Designing a nanobody against an acidic helical site on a DUF4351 protein

A surface crowded with carboxylates is awkward to bind, because covering its hydrophobic parts also strips water from charged groups, which then need new partners. That was the problem on this DUF4351 domain-containing protein from a Poribacteria bacterium, where glutamates and aspartates surrounded a small nonpolar patch on a mostly helical site.

Target sequence: MQESPFYEIIMQRGIERGIEQGALQNCIKNILSILTERFPLSDTEPVAEILEPIQDLDRLSELHRKAVQTSSIDSFLQEVETQEK

Starting nanobody: QVQLVESGGGLVQAGGSLRLSCAASGSVDHIRRSGWYRQAPGKQRELVAAIYANGRLLYADSVKGRFTLSRDNAKNTVYLQMNSLKPEDTAVYYCNVYMNTNYWGQGTQVTVSS

Here is the predicted structure of the unmutated complex.
Amino acid sequence: MQESPFYEIIMQRGIERGIEQGALQNCIKNILSILTERFPLSDTEPVAEILEPIQDLDRLSELHRKAVQTSSIDSFLQEVETQEK
Amino acid sequence: QVQLVESGGGLVQAGGSLRLSCAASGSVDHIRRSGWYRQAPGKQRELVAAIYANGRLLYADSVKGRFTLSRDNAKNTVYLQMNSLKPEDTAVYYCNVYMNTNYWGQGTQVTVSS
Repeated sequence: MQESPFYEIIMQRGIERGIEQGALQNCIKNILSILTERFPLSDTEPVAEILEPIQDLDRLSELHRKAVQTSSIDSFLQEVETQEK
Repeated sequence: QVQLVESGGGLVQAGGSLRLSCAASGSVDHIRRSGWYRQAPGKQRELVAAIYANGRLLYADSVKGRFTLSRDNAKNTVYLQMNSLKPEDTAVYYCNVYMNTNYWGQGTQVTVSS
């Protein structure tokens, strides 16, 4: 079956979007994993809720680094709040 | 798409109380977090209080024990009860609602005279 120029463009954009979504989801999972490991008795659900709609990988990468350094779930949430504009 | 209406600000003497309200209307869907920020002249906007979808509360250290955030999910409204007000609490208070992105109110002035 012969592909049209529009079909090729649509397929390529779908592949690129899938890779982007995969990277975003993986970064979110890593942030939650770090926080769960560091604070196993704390509720991380508010963090998951806040991170889910973020589409900026650079932003998530910075939050990933902050998750390593933060002193508590509340301190982490405050850092996310400070960066929200 | 989403409109936030703040009310309840004004002028009050130190030691007094105010209650702020913020009602969300329009295309409101799954509020992940809501609450209040404030900005004093010449300062950066700072978090005052937030409530997350599961009910977790977060307060700035400067207001703990004096301010209480609550919400009425049926009305898509959050309330900030501000007690024992100090001149340092003088600021424009902004309602904030986070869904897929942040929505902000226009701000309400709170002025605490000494």

All structures and outcomes here were computed, and no binding was measured. Residues are numbered sequentially along each chain, not by an antibody scheme. Each step mutated the template, meaning the best nanobody so far.

1. Arg33Met was predicted to weaken binding greatly. In CDR1, Arg33 had rested against target Ile50 and formed a salt bridge with target Glu81. With methionine no reliable complex emerged, probably because a neutral chain could not compensate that carboxylate.

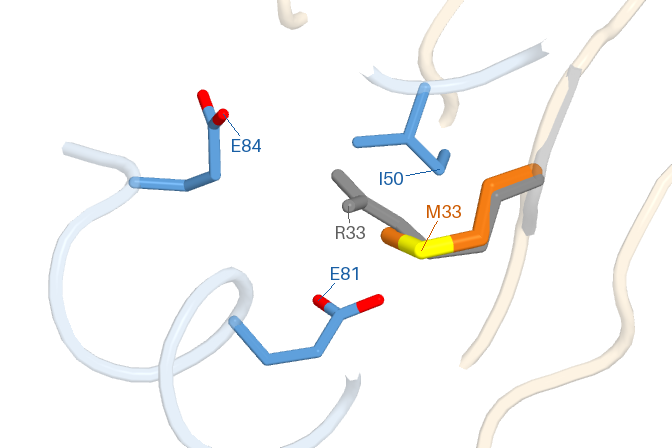
Arg33Met overlaid on the template's pose near target Ile50, Glu81 and Glu84, with the old side chain gray, the new one orange and target residues blue. In every panel, a dashed line is a polar contact in that particular model; the text counts only contacts that most of the models share.

2. His30Arg left predicted binding about the same and was not kept. This CDR1 position exchanged a hydrogen bond to target Glu49 for a salt bridge and packing, and binder Ala53 also came against that glutamate. The new ion pair may only have repaid its desolvation cost.

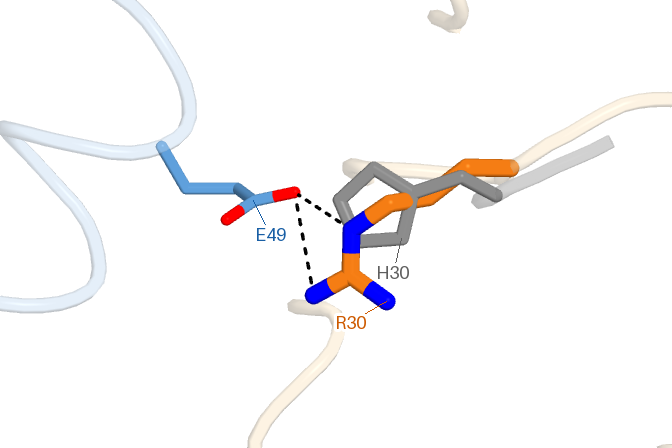
His30Arg beside target Glu49.

3. Tyr52Phe+Asn54Leu+Tyr98Pro was expected to be a weaker binder. In CDR2, Phe52 preserved the ring's packing but lost the hydrogen bond to target Glu81, while Leu54 left target Asp43 and Pro46 for Glu45. In CDR3, Pro98 let go of target Ile50 and Pro53. Binder His30 and Arg32 also lost their polar links to target Glu49, so the blame could not be assigned to one mutation.

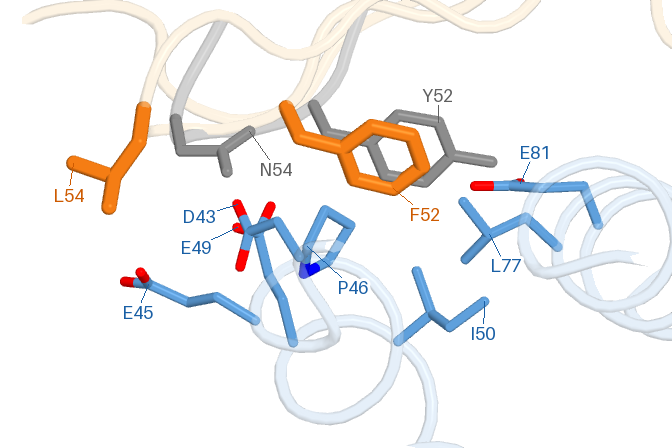
Tyr52Phe and Asn54Leu with target Asp43, Glu45, Pro46 and Glu81.

4. Arg32Glu was far inferior by the score. Arg32 in CDR1 had formed salt bridges with target Glu49 and Glu52 and a hydrogen bond to the Glu49 backbone. Reversing the charge presumably turned attraction into repulsion, and the nanobody could no longer be placed with confidence.

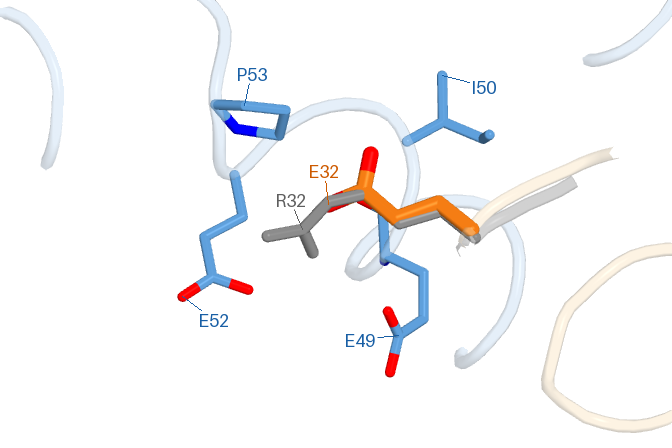
Arg32Glu overlaid on the template's pose near target Glu49, Glu52 and Pro53.

5. Arg32Leu+Arg56Lys+Tyr59Phe was predicted to bind much more weakly, with no dependable binding mode. In CDR2, Arg56 had paired with target Asp74 and the Asp43 backbone, while Tyr59 only grazed target Gln78. Losing binder Arg32's salt bridges was a plausible cause, though not an isolated one.

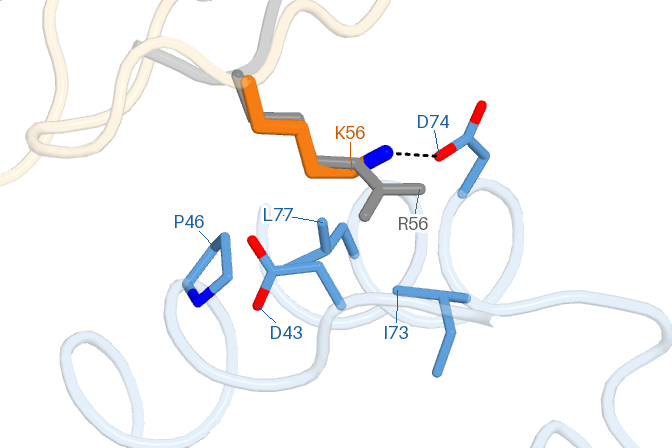
Arg56Lys among target Asp43, Pro46, Ile73 and Asp74.

6. Leu58Ile was expected to give a far weaker binder. Leu58 in CDR2 had nestled against target Asp74, Leu77 and Gln78, and its isomer left the docking uncertain. Since hydrophobicity hardly changed, shape probably mattered: isoleucine branches closer to the backbone.

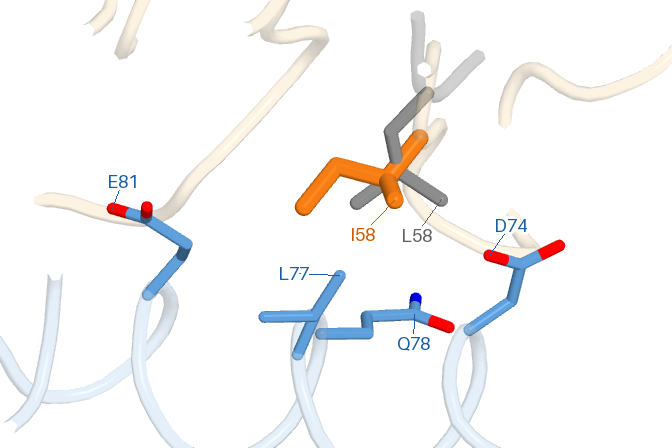
Leu58Ile facing target Asp74, Leu77 and Gln78.

7. Tyr52Trp+Tyr98Met+Asn100Gly was predicted to weaken binding severely, and no credible complex formed. Both binder tyrosines had leaned on target Ile50 and supplied hydrogen bonds, whereas Asn100 in CDR3 merely brushed target Pro53. Replacing both rings may have disturbed too much packing at once.

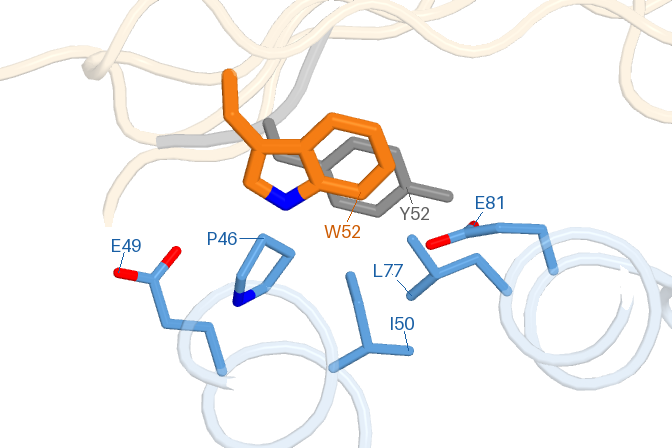
Tyr52Trp near target Pro46, Ile50, Leu77 and Glu81.

8. Arg33Leu was much inferior by the score and had no trustworthy placement. Like methionine, leucine offered hydrocarbon for target Ile50 but no charge for target Glu81, reinforcing the inference that the salt bridge mattered.

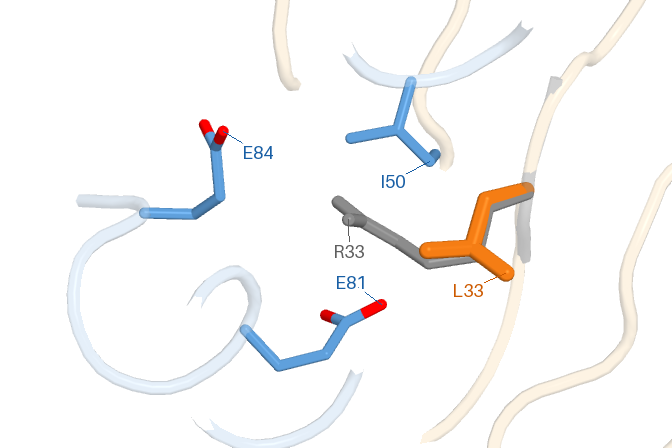
Arg33Leu superimposed on the template's pose beside target Ile50, Glu81 and Glu84.

9. Asn54Ser+Arg56Trp+Tyr59Leu was predicted to bind far more weakly. These CDR2 mutations replaced both hydrogen-bond partners of target Asp43 and removed the charge facing target Asp74. The resulting geometry was too uncertain to show which change hurt.

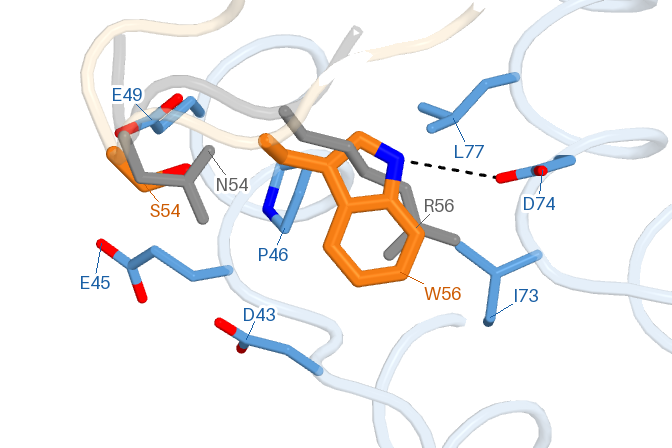
Arg56Trp and Asn54Ser with target Asp43, Pro46 and Asp74.

10. Tyr52Asn was expected to be a much weaker binder, and it found no convincing orientation. The tyrosine had covered target Pro46, Ile50 and Leu77 while hydrogen-bonding to target Glu81. Asparagine was probably too short and polar to do both jobs. The starting nanobody remained the template.

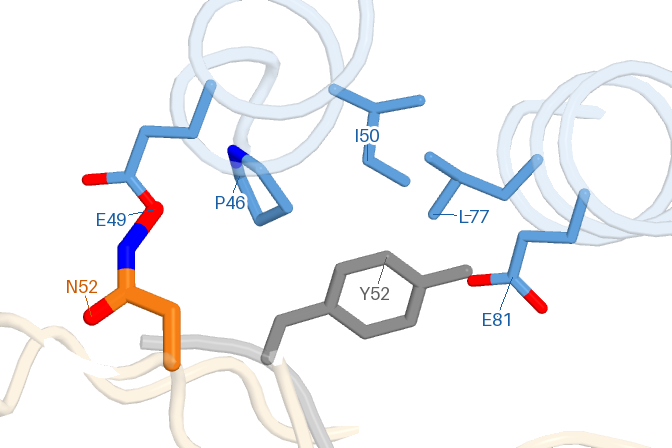
Tyr52Asn opposite target Pro46, Ile50, Leu77 and Glu81.

11. Ala53Arg was predicted to strengthen binding and entered the template. Alanine at this CDR2 position had made no consistent contact, and arginine only skimmed target Glu49. Direct contacts therefore explained little, although extra positive charge near an acidic surface may have helped.

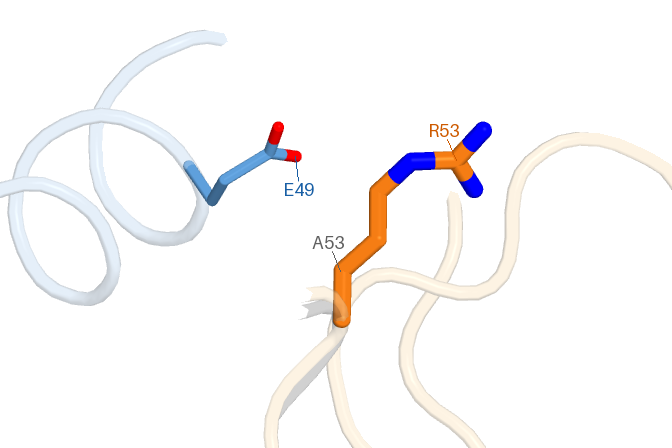
Ala53Arg near target Glu49.

12. Met99Leu made essentially no difference by the score, so the template stayed unchanged. Either side chain sat in CDR3 just within reach of target Pro53. Elsewhere, target Glu49 gained a salt bridge from binder Arg53 and lost its hydrogen bond from binder His30, possibly an even trade.

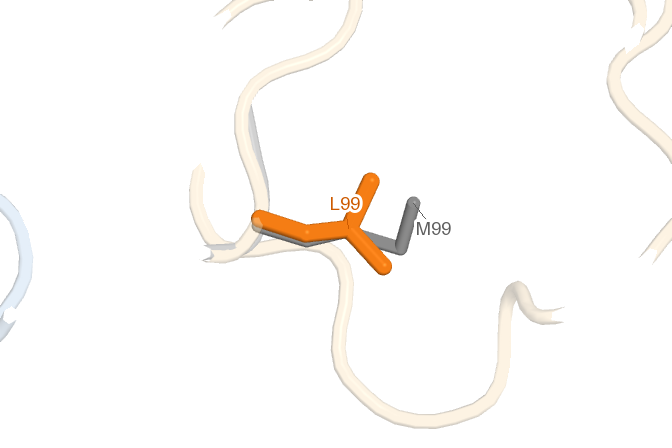
Met99Leu, with no target residue close enough to draw.

13. Tyr98Leu was expected to be a stronger binder and was carried forward. Leucine kept the packing against target Ile50 and Pro53 while giving up tyrosine's hydrogen bond to the Ile50 backbone. That bond was apparently dispensable, and a compact aliphatic group may have fitted this nonpolar spot better.

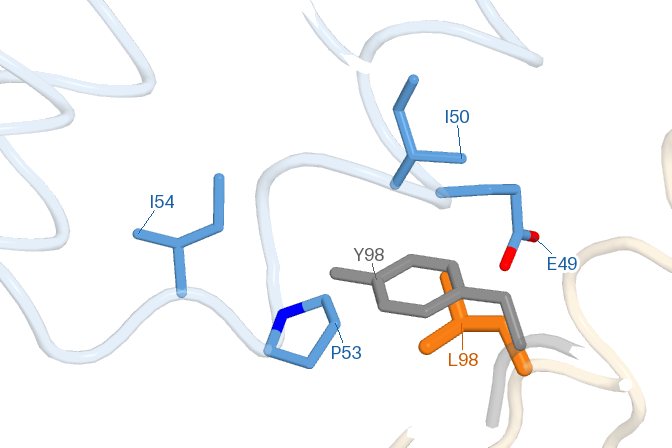
Tyr98Leu against target Ile50 and Pro53.

14. His30Gly+Arg56Tyr+Met99Leu was predicted to bind more tightly and became the template. Tyr56 replaced the salt bridge to target Asp74 with a hydrogen bond and lay against target Asp43, Pro46 and Leu77. Binder position 30 had no stable contact before or after, and position 99 stayed marginal. The backbone of binder Tyr59 gained a hydrogen bond to target Gln78, while binder Arg32 lost its bond to the target Glu49 backbone and binder Asn54 left target Pro46. The new ring might have contributed, but the gain belonged to the three mutations together.

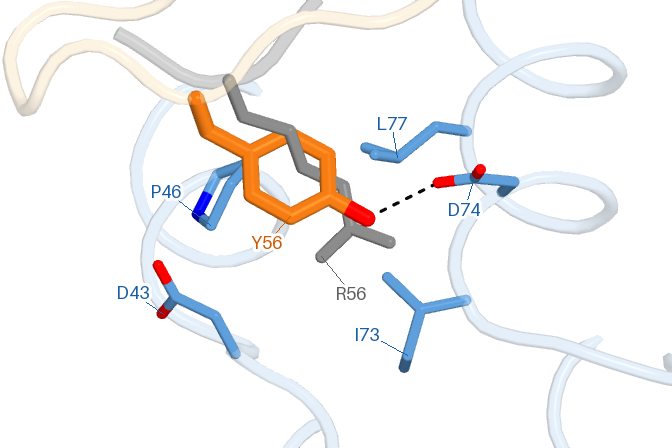
Arg56Tyr among target Asp43, Pro46, Asp74 and Leu77.

15. Asn54Ser+Leu58Pro+Tyr59Ser was greatly inferior by the score, leaving no reliable complex. The original residues had engaged target Asp43, Glu45, Asp74, Leu77 and Gln78. Proline may have both removed leucine's packing and distorted the neighboring backbone, although it was not tested alone.

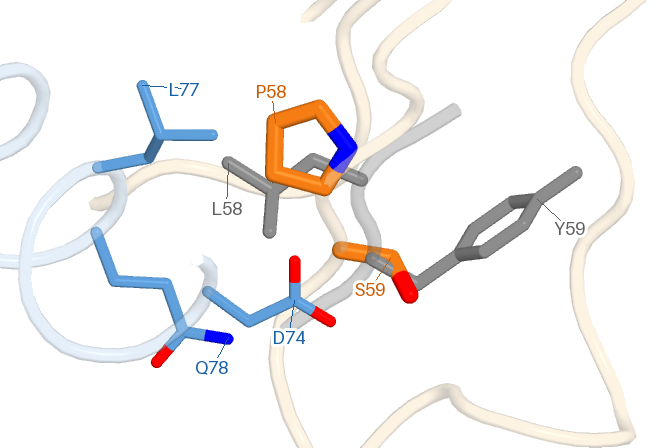
Leu58Pro and Tyr59Ser overlaid on the template's pose near target Asp74, Leu77 and Gln78.

16. Leu98Phe was predicted to weaken binding. Phenylalanine still reached target Ile50 and Pro53, but the binder's framework Tyr37 lost its packing against target Glu81. With tyrosine also inferior to leucine here, an aromatic ring seemed too bulky for the best seating.

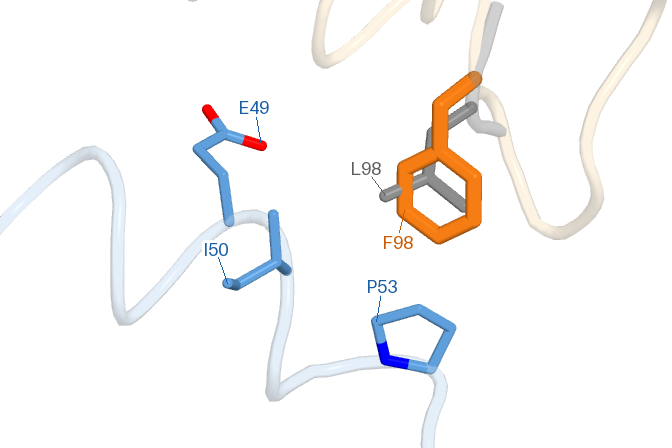
Leu98Phe beside target Glu49, Ile50 and Pro53.

17. Tyr52Trp, now on its own, was predicted to bind more weakly. The indole retained contact with target Pro46, Ile50 and Leu77, added Glu49, and hydrogen-bonded to the Pro46 backbone. However, it lost the bond to target Glu81, suggesting that satisfying this carboxylate was worth more than extra packing.

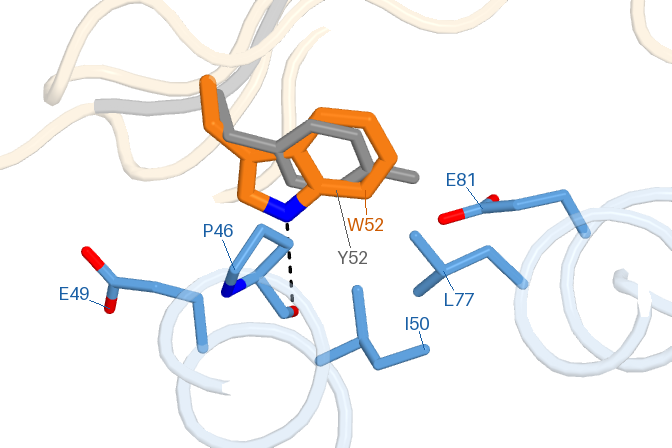
Tyr52Trp with target Pro46, Glu49, Ile50, Leu77 and Glu81.

18. Leu58Lys was expected to make a far weaker binder, with no well-defined docking. Although target Asp74 was nearby, lysine probably could not reproduce leucine's fit against target Leu77 and Gln78. Positive charge was not favored everywhere on this acidic site.

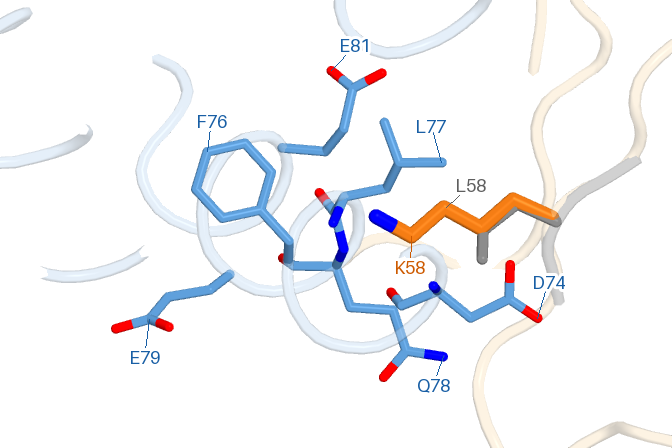
Leu58Lys superimposed on the template's pose near target Asp74, Leu77, Gln78 and Glu81.

19. Val28Thr left predicted binding essentially unchanged and was not adopted. Neither residue at this CDR1 position made lasting contact with the target, which probably explained the indifference.

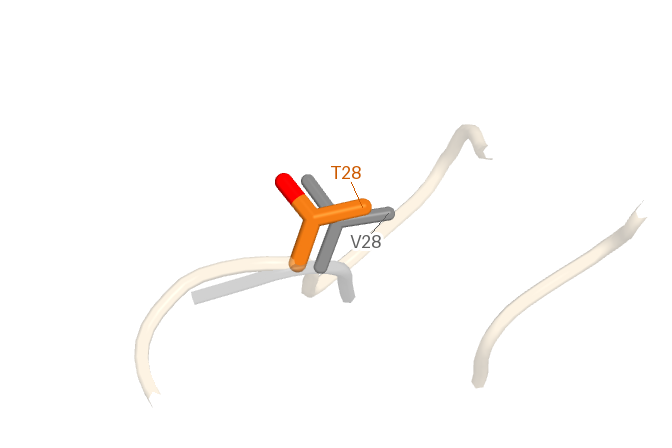
Val28Thr, with no target residue near enough to show.

The best design came from step 14 and carried His30Gly+Ala53Arg+Arg56Tyr+Tyr98Leu+Met99Leu. It was far superior to the start by the score, and its interface was predicted with confidence.

Final sequence: QVQLVESGGGLVQAGGSLRLSCAASGSVDGIRRSGWYRQAPGKQRELVAAIYRNGYLLYADSVKGRFTLSRDNAKNTVYLQMNSLKPEDTAVYYCNVLLNTNYWGQGTQVTVSS

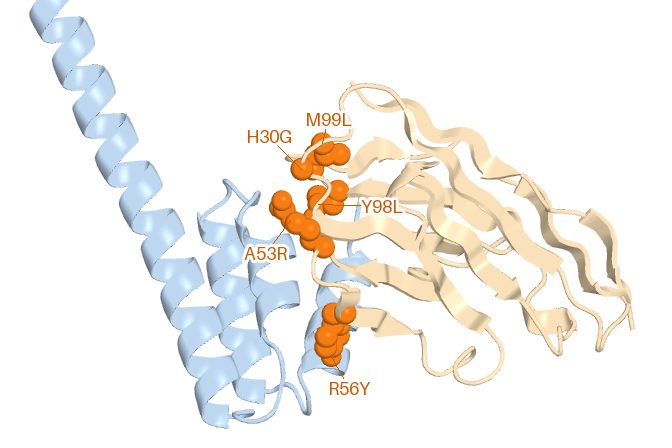
The final complex, with the target pale blue, the binder pale orange and side chains that differ from the start as orange spheres.

Overall, the predictions favored a closely fitted hydrophobic center with partners for the surrounding acids. On the binder, that meant Arg32 facing target Glu49 and Glu52, Arg33 facing target Glu81, and Arg53, which formed a salt bridge with target Glu49 in the final model. Target Glu81 also accepted hydrogen bonds from binder Tyr37 and Tyr52, the latter laying its ring over target Pro46, Ile50 and Leu77.

Leucine was the preferred residue among those tried at binder position 58, against target Leu77, and at position 98, against target Ile50 and Pro53. Binder Asn54 and Tyr56 supplied hydrogen bonds to target Asp43 and Asp74, respectively, though both positions were only changed in combinations. Binder positions 28, 30 and 99 tolerated the mutations tried.

The changes to avoid in the binder, according to these predictions, were removing or reversing the charges at 32 and 33, replacing tyrosine at 52, returning an aromatic ring to 98, and altering Leu58, even to isoleucine.